The target is an SGNH domain-containing protein from Dermacoccus sp. 147Ba, possibly one domain of it: MKSSNAKVVVWSMGGWDVYDHYVDGKVLKEQSPEYARYYRSRLEKGLAAFGPKTQVFIPKVACYDQPKFEVEGQDLALDRNDPARAKALNAIIDDFAKAHSDRVHAVDPSSWLCKDGKPIEKIDGKVVREDGVHYTSDGAKKFWAWLMPQLKSHL

The starting design is a 63-residue minibinder: RLLVTIVLYRSNPNGKRKIKKLVEKEVDEDEVVDVAAAAVAEFEEEEDGEDASFALIVKIQPV

Predicted complex (target, then binder):
């Protein structure tokens, strides 16, 4: 199977993972043990699908700073920008990588996306995340240029 | 040469899956950044209002 023979996988998850999830008729609070178990179970299933020798790189979430984003009277930016939620999600990712240290590598884009816990809007005069969440084309190039040297020892 | 496969993965708690192959291409090492970065723009397609997880998966293997 082609996917099971990959040397390296970069597994980028979306920014919706810092929100509470509705699962099987229940709200799982993002900072709860129930959420951590649910999210970890999802990670374990995904890892099993990549093949036993595949090296898996998971970028952590970094200093979201989304402008006000109202859906049905709720400002979704409040939770997305909450550093406690990012910390909780990143702890789940770090624990997963530690448990699978032979195969799973957490990488932390906050090293270049953030300064003192706040997002850097421009690098070399170019906007990297226009809405404080999603990479621009230039931001994506900087992300991959930063990431690629970390992957090379596994290729 | 490296084979780069880029997949957009969407899963929800009801077991329903969507897998969309965005790229499958043989490239030189110095082209990986450009190919992977270009796929990010297509990843920004998100569906609101569903219990779903989104992932961009970039697979790299020697040819």
């Amino acid at each position: 199977m082609k996917s099971s023979n990959a040397k390296v996988v970069v597994w980028s998850m979306g920014g919706w993972d810092v929100y509470d999830h509705y699962v099987d008729g229940k709200v799982l609070k993002e900072q709860s043990p129930e959420y951590a178990r649910y999210y970890r179970s999802r990670l374990e299933k995904g890892l099993a699908a990549f093949g036993p020798k595949t090296q898996v790189f998971i970028p952590k979430v970094a200093c979201y700073d989304q402008p006000k984003f109202e859906v049905e009277g709720q400002d979704l930016a409040l939770d997305r920008n909450d550093p406690a939620r990012a910390k909780a999600l990143n702890a789940i990712i770090d624990d997963f990588a530690k448990a699978h240290s032979d195969r799973v590598h957490a990488v932390d884009p906050s090293s270049w996306l953030c300064k003192d816990g706040k997002p850097i809007e421009k690098i070399d005069g170019k906007v990297v995340r226009e809405d404080g969440v999603h990479y621009t084309s230039d931001g994506a190039k900087k992300f991959w240029a930063w990431l690629m040297p970390q992957l090379k020892s596994h290729l | 040469r490296l084979l780069v496969t880029i997949v957009l993965y969407r899963s929800n708690p009801n077991g329903k899956r969507k897998i969309k192959k965005l790229v499958e291409k043989e490239v030189d090492e110095d082209e990986v950044v450009d190919v992977a970065a270009a796929a990010v723009a297509e990843f920004e397609e998100e569906e609101d209002g569903e219990d779903a997880s989104f992932a961009l998966i970039v697979k790299i293997q020697p040819v």

The binder's third strand pairs with the target's backbone from Lys7 to Gly14. Its helix lies against the target helix bearing Ala140, Lys141, Trp144 and Met148, and the loop between the binder's helix and strand reaches the target's Trp16 and Tyr22. All structures here, and all verdicts on binding, come from computation rather than measurement. Each round alters the working design, the best so far; substituted residues are the binder's, and the partners named for them are the target's.

Round 1 changes glutamate 29 to aspartate, in the helix, where Glu29 grazes Met148 and Lys152. The substitution is predicted to be neutral and is not kept. Asp29 brushes only Met148, so shortening the side chain seems to give up little.

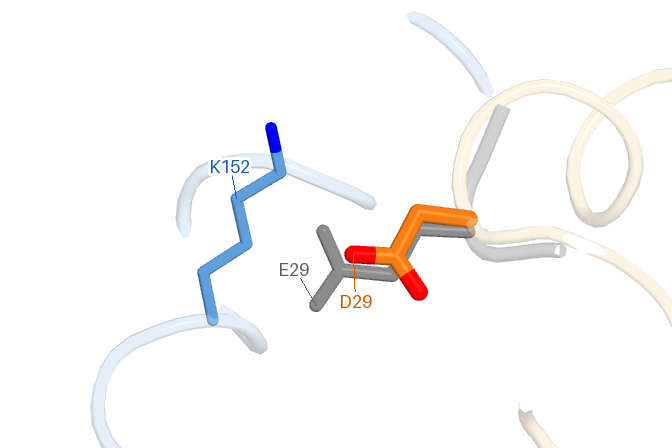
Glutamate 29 to aspartate near the target's Lys152, with the old side chain gray, the new one orange and target residues blue. These views use one predicted model apiece and draw its polar contacts as dashes; the text counts only contacts that most of the models share.

Round 2 combines tyrosine 9 to isoleucine, valine 32 to isoleucine, valine 33 to isoleucine and alanine 55 to aspartate. Tyr9, in the first strand, has no lasting partner. Both helical valines touch Met148, Val33 also meets Lys141, Trp144 and Ala145, and Ala55 in the third strand skims Trp11, Ser12 and Met13.

The set is predicted to be beneficial and becomes the working design. Ile9 stays off the interface, Ile32 adds Trp144, and Ile33 keeps its partners. Asp55 rests on Trp11 and forms a salt bridge with Arg42, despite the like-charged Asp17 nearby. Fuller hydrophobic packing and the charge pair may both help, but their effects cannot be separated.

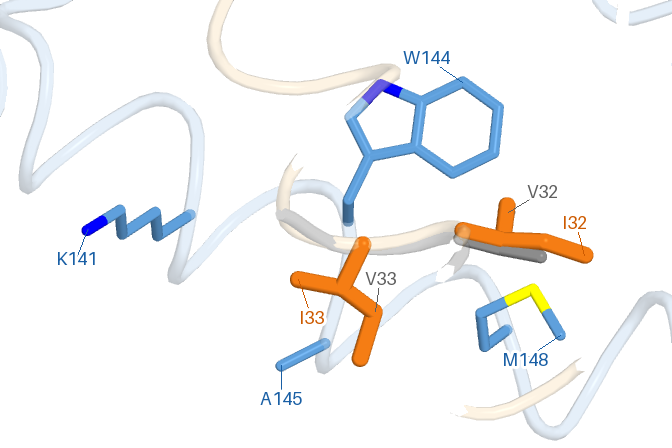
Valines 32 and 33 to isoleucine, with the target's Lys141, Trp144, Ala145 and Met148.

In round 3, valine 58 to methionine alters a strand residue that pairs with the Val10 backbone and leans on Trp144. The prediction is strongly deleterious. Met58 keeps both interactions, but the binder's Ile32 loses Trp144. A long, flexible side chain may fit this space less well than valine, whose branched shape also suits strands.

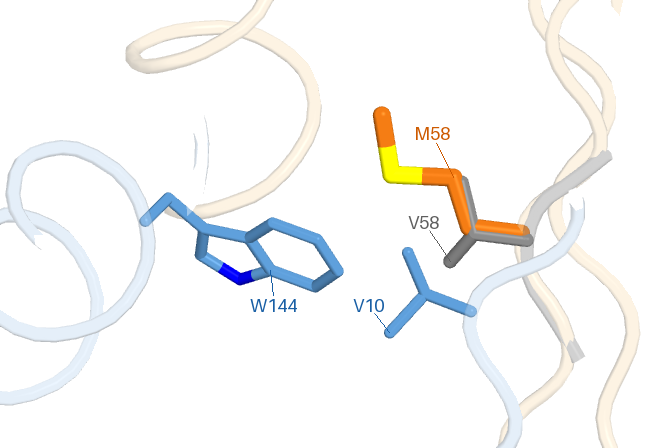
Valine 58 to methionine, with the target's Val10 and Trp144.

Round 4 brings isoleucine 33 to threonine, aspartate 34 to serine, alanine 37 to glycine and glutamine 61 to methionine. Ile33 spans Lys141, Trp144, Ala145 and Met148, Asp34 grazes Lys141, Ala37 sits against Ala140 and Lys141, and Gln61 meets Asn5 and Ala6. Together they are predicted to be deleterious. Thr33 loses Ala145 and Met148, Ser34 disengages, Gly37 makes only glancing contact, and Met61 retains just Asn5. Thinner packing between the helices is a plausible cause.

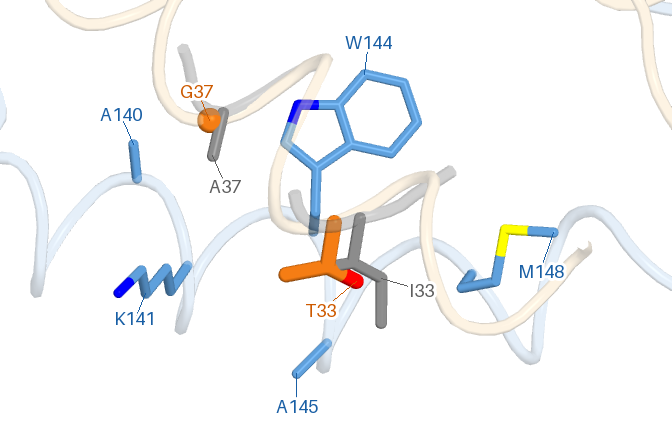
Isoleucine 33 to threonine and alanine 37 to glycine, with the target's Ala140, Lys141, Trp144, Ala145 and Met148.

Round 5 takes lysine 59 to threonine, at a strand position touching Val9. This is predicted to be beneficial and is carried forward. Thr59 touches Lys7 as well as Val9. Threonine favors strands, and removing a positive charge beside the target's lysine-bearing N-terminus probably helps. Elsewhere the binder's Pro13 gains Val23 and Tyr38, and its Glu29 forms a salt bridge with Lys152.

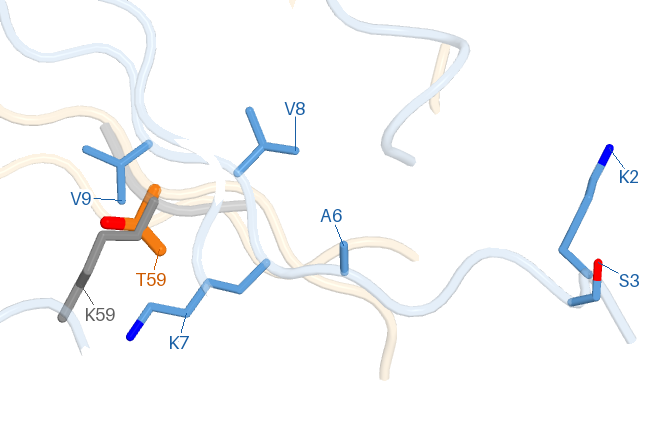
Lysine 59 to threonine, with target residues including Lys7, Val8 and Val9.

Round 6 tries valine 40 to threonine, where the helix rests on Tyr135 and Ala140. A beneficial effect is predicted, and Thr40 joins the working design. It keeps both contacts and adds a hydrogen bond to Trp144. Threonine has nearly valine's shape, so it likely supplies a polar partner without spoiling the fit. The binder's Phe43 also settles against Met13 and Gly14.

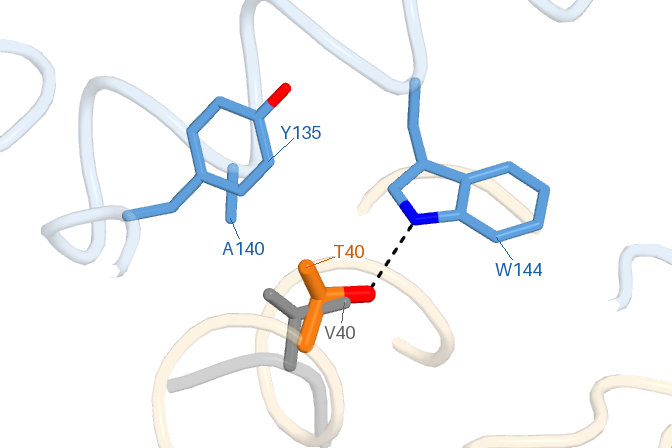
Valine 40 to threonine, with the target's Tyr135, Ala140 and Trp144.

Round 7 makes four substitutions: alanine 36 to leucine, glutamate 46 to aspartate, aspartate 51 to threonine and isoleucine 60 to phenylalanine. Ala36 faces Trp144, the loop residues Glu46 and Asp51 hydrogen-bond to Trp16 and Tyr22 respectively, and Ile60 pairs with Val8 and touches Leu155.

The combination is predicted to be strongly deleterious. Leu36 adds Met148, and Phe60 trades Leu155 for Trp144, Met148 and Leu151, but Asp46 and Thr51 lose their hydrogen bonds. Lost loop anchors or crowding around Trp144 could outweigh the extra hydrophobic contact.

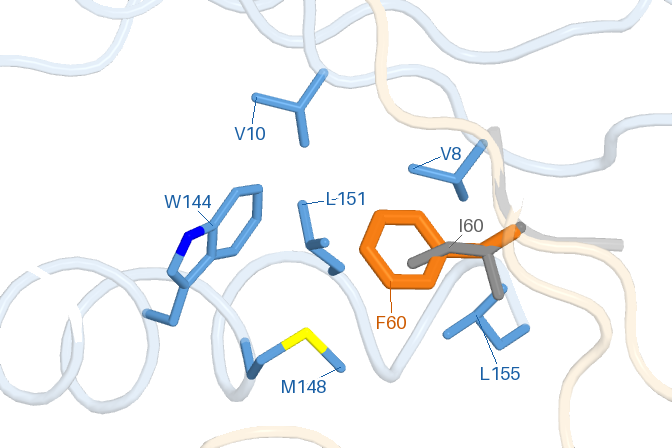
Isoleucine 60 to phenylalanine, with the target's Val8, Val10, Trp144, Met148, Leu151 and Leu155.

Round 8 changes alanine 41 to leucine, at a helix position only lightly touching Tyr135, Thr136, Ser137 and Ala140. The predicted effect is neutral, and alanine stays. Leu41 sits more firmly on Tyr135, Ser137 and Ala140, while the binder's Phe43 loses Met13 and its Glu45 loses Gly14. Gains and losses may cancel.

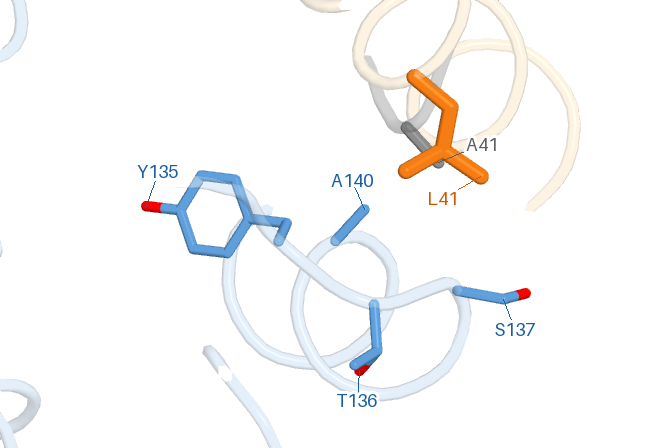
Alanine 41 to leucine, with the target's Tyr135, Thr136, Ser137 and Ala140.

Round 9 groups glutamate 47 to methionine, alanine 52 to glutamine, serine 53 to glutamate and isoleucine 57 to tyrosine. In the loop, Glu47 lies on Phe69 and Ala52 grazes Trp16 and His21. In the strand, Ser53 hydrogen-bonds to Asp17 and Ile57 touches Trp11 and Phe50.

This variant is predicted to be deleterious. Gln52 and Tyr57 gain hydrogen bonds to Trp16 and Trp11 respectively, but Met47 leaves Phe69 and Glu53 loses Asp17. Replacing a hydroxyl with a negative charge near that aspartate may be part of the cost.

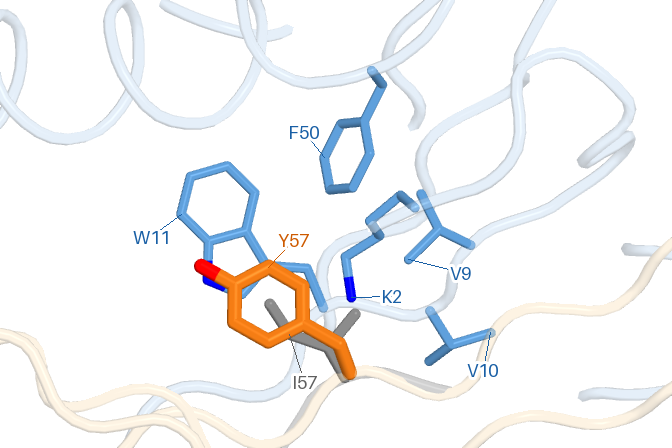
Isoleucine 57 to tyrosine, with target residues including Val9, Trp11 and Phe50.

Round 10 tests glutamine 61 to tryptophan, at the strand's end, where Gln61 now rests against Lys7. The substitution is predicted to be strongly deleterious. Trp61 still touches Lys7, and the binder's distant Phe43 slips off Met13 and Gly14. These contacts do not explain so large a penalty.

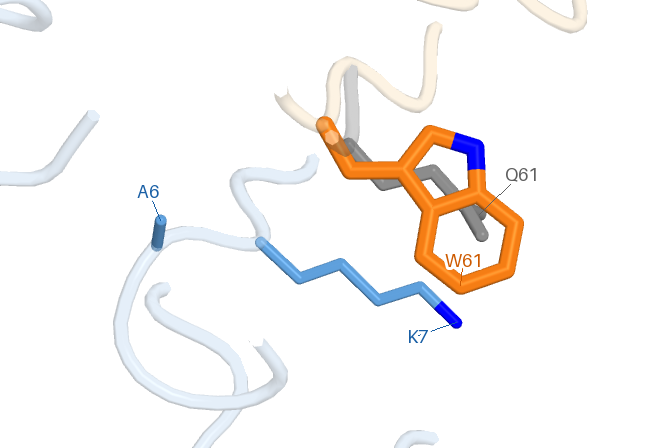
Glutamine 61 to tryptophan, with the target's Ala6 and Lys7.

In round 11, glutamate 47 to alanine shortens the loop residue lying on Phe69. The computed effect is deleterious. Ala47 touches Trp16 instead, and the binder's Glu45 loses a hydrogen bond to His134. Glutamate's reach to Phe69 may help position the loop, and length alone seems insufficient, since methionine missed that contact too.

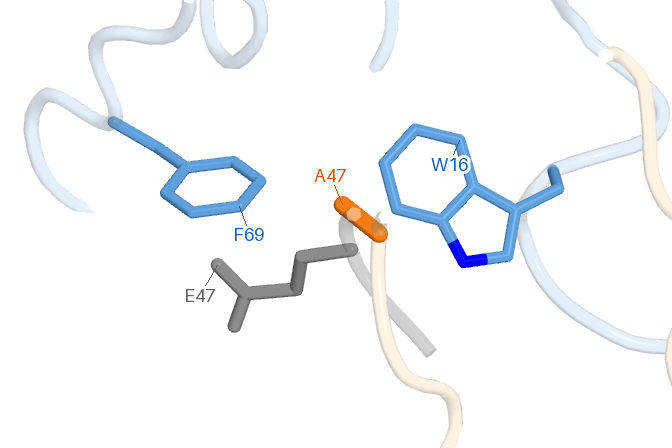
Glutamate 47 to alanine, with the target's Trp16 and Phe69.

Round 12 joins alanine 37 to phenylalanine, glutamate 47 to valine, aspartate 51 to leucine and serine 53 to glutamate. Ala37 touches Ala140 and Lys141, while the other three engage Phe69, Tyr22 and Asp17 respectively. A strongly deleterious result is predicted. Phe37 keeps its partners, and Glu53 finds the Gly15 and Trp16 backbone and a salt bridge with Arg80. Yet Val47 disengages and the bonds to Tyr22 and Asp17 vanish, suggesting that the new arrangement poorly replaces the old.

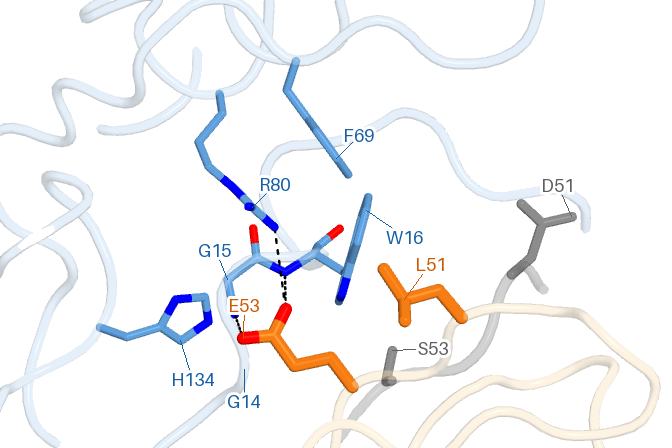
Serine 53 to glutamate and aspartate 51 to leucine, with the old binder laid onto the new pose near the target's Gly15, Trp16, Phe69 and Arg80.

Round 13 applies aspartate 34 to tryptophan, phenylalanine 43 to leucine, phenylalanine 54 to alanine and isoleucine 60 to glutamate. Asp34 grazes Lys141, and Phe43 covers Ser12, Met13 and Gly14. Phe54 and Ile60 pair with the target backbone and touch Trp16 and Leu155 respectively.

The set is predicted to be strongly deleterious. The model cannot place this binder reliably, so its contacts are unknown. Removing aromatic rings and putting a charge beside a leucine could both contribute.

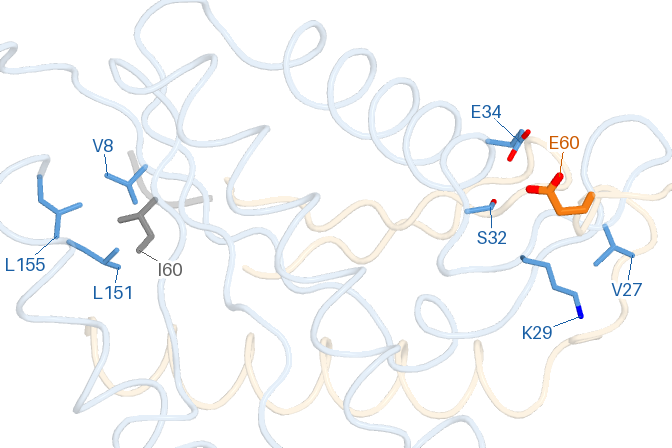
Isoleucine 60 to glutamate, with the variant laid onto the earlier design's pose near the target's Val8, Leu151 and Leu155.

Round 14 changes alanine 36 to serine, directly against Trp144. It is predicted to be deleterious, although Ser36 keeps that contact. A hydroxyl probably suits the ring less well than a plain methyl group does, and serine is a weaker helix former.

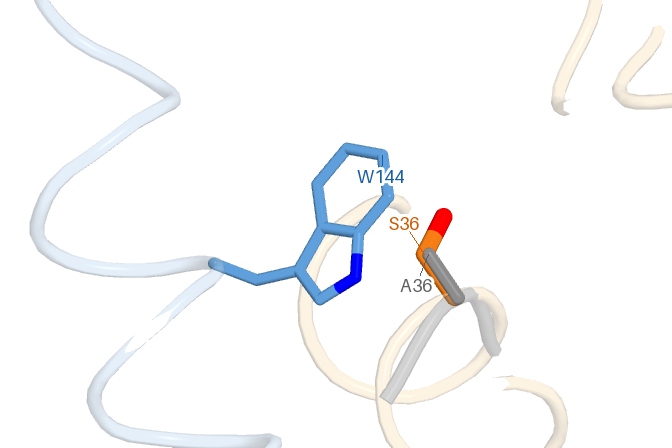
Alanine 36 to serine, with the target's Trp144.

Round 15 isolates phenylalanine 43 to leucine, in the loop over Ser12, Met13 and Gly14. The prediction comes out deleterious. Leu43 holds no lasting contact, and the binder's Glu45 shifts off Gly14 and Gly15. A flat ring likely covers this stretch of backbone better than a branched chain can.

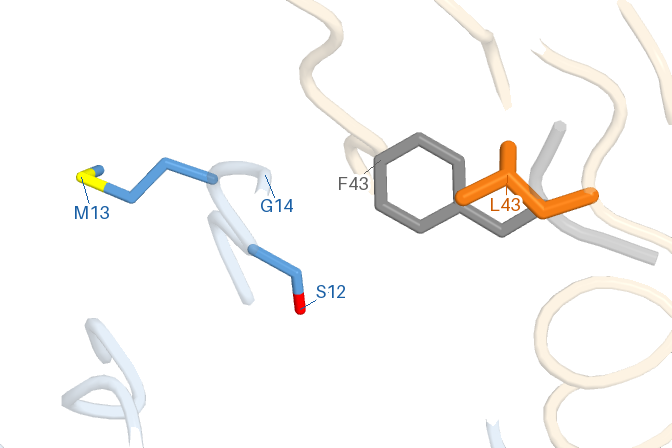
Phenylalanine 43 to leucine, with the target's Ser12, Met13 and Gly14.

Round 16 combines isoleucine 33 to glycine, glutamate 47 to arginine, leucine 56 to phenylalanine and threonine 59 to lysine. Ile33 touches Trp144, Ala145 and Met148, Glu47 lies on Phe69, Leu56 pairs with the Ser12 backbone, and Thr59 meets Lys7 and Val9.

Their joint effect is predicted to be deleterious. Gly33 only skims the target helix, Arg47 moves to His134, Phe56 adds contact with Ser12, and Lys59 loses Lys7. Undoing round 5 probably contributes, though the blame cannot be apportioned.

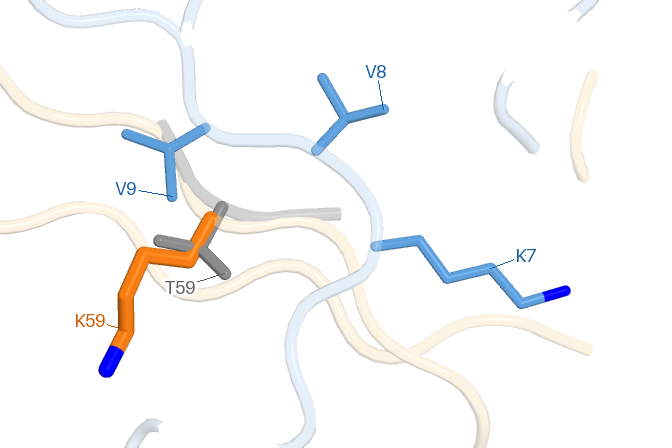
Threonine 59 to lysine, with the target's Lys7, Val8 and Val9.

In round 17, serine 53 to alanine removes the hydroxyl that bonds to Asp17. This is predicted to be deleterious. Ala53 merely brushes Trp16. Since glutamate here also lost Asp17, the position appears to need a small hydrogen-bond donor.

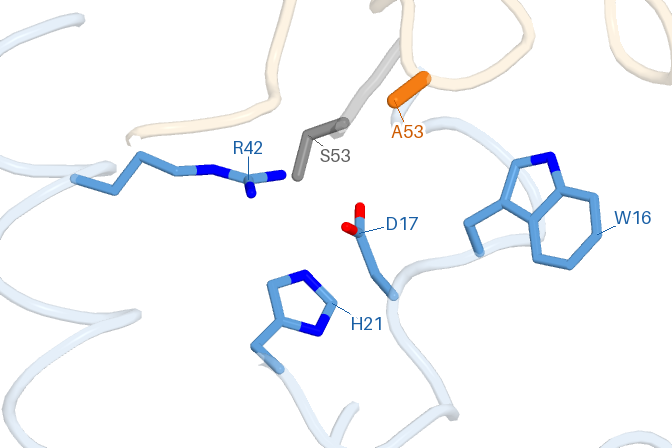
Serine 53 to alanine, with the target's Trp16, Asp17, His21 and Arg42.

Round 18 takes alanine 37 to glutamate, where the helix meets Ala140 and Lys141. The outcome is predicted to be deleterious. Glu37 gains a salt bridge with Lys141 and a hydrogen bond to Ser137, but leaves Ala140, and the binder's Phe54 loses its backbone bond to Gly14. Alanine may offer a close fit that larger side chains disturb and glycine leaves unfilled.

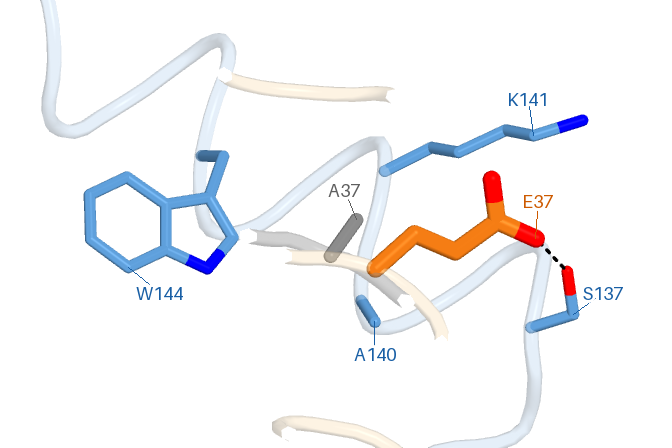
Alanine 37 to glutamate, with the target's Ser137, Ala140, Lys141 and Trp144.

The best design overall dates from round 6 and carries Ile9, Ile32, Ile33, Thr40, Asp55 and Thr59. It is predicted to be far better than the start, with a confidently modelled interface: RLLVTIVLIRSNPNGKRKIKKLVEKEVDEDEIIDVAAAATAEFEEEEDGEDASFDLIVTIQPV

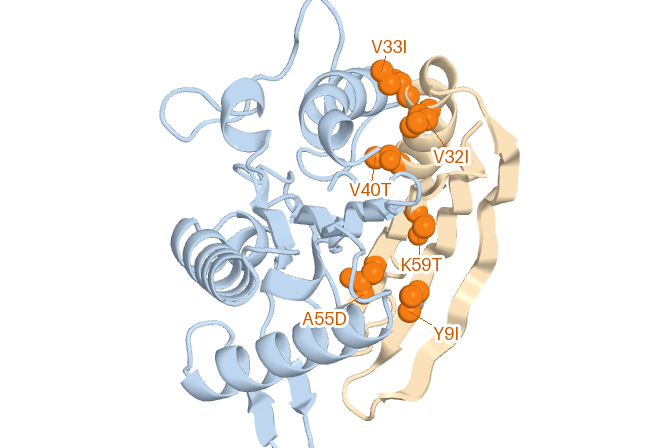
The final complex, with the target pale blue, the binder pale orange and side chains that differ from the start as orange spheres.

For this target, the predictions favor a binder strand paired with the target's Val8, Val10, Ser12 and Gly14 through positions 60, 58, 56 and 54. Along that strand they favor a hydroxyl at 53 for Asp17, compact valine at 58 against Trp144, and threonine over lysine at 59. On the binder's helix they favor alanines at 36 and 37, and threonine at 40 to hydrogen-bond with Trp144. Isoleucines at 32 and 33 against Met148, and aspartate at 55 facing Arg42, are supported as part of a group. In the binder's loop, the preference is for an aromatic ring at 43 and glutamate at 47, with the hydrogen bonds of Glu46 and Asp51 probably worth preserving.

The predictions argue against methionine at 58, tryptophan at 61, polar side chains at 36 or 37, and stripping the loop of its anchors. New contacts are most promising when they leave the existing fit intact.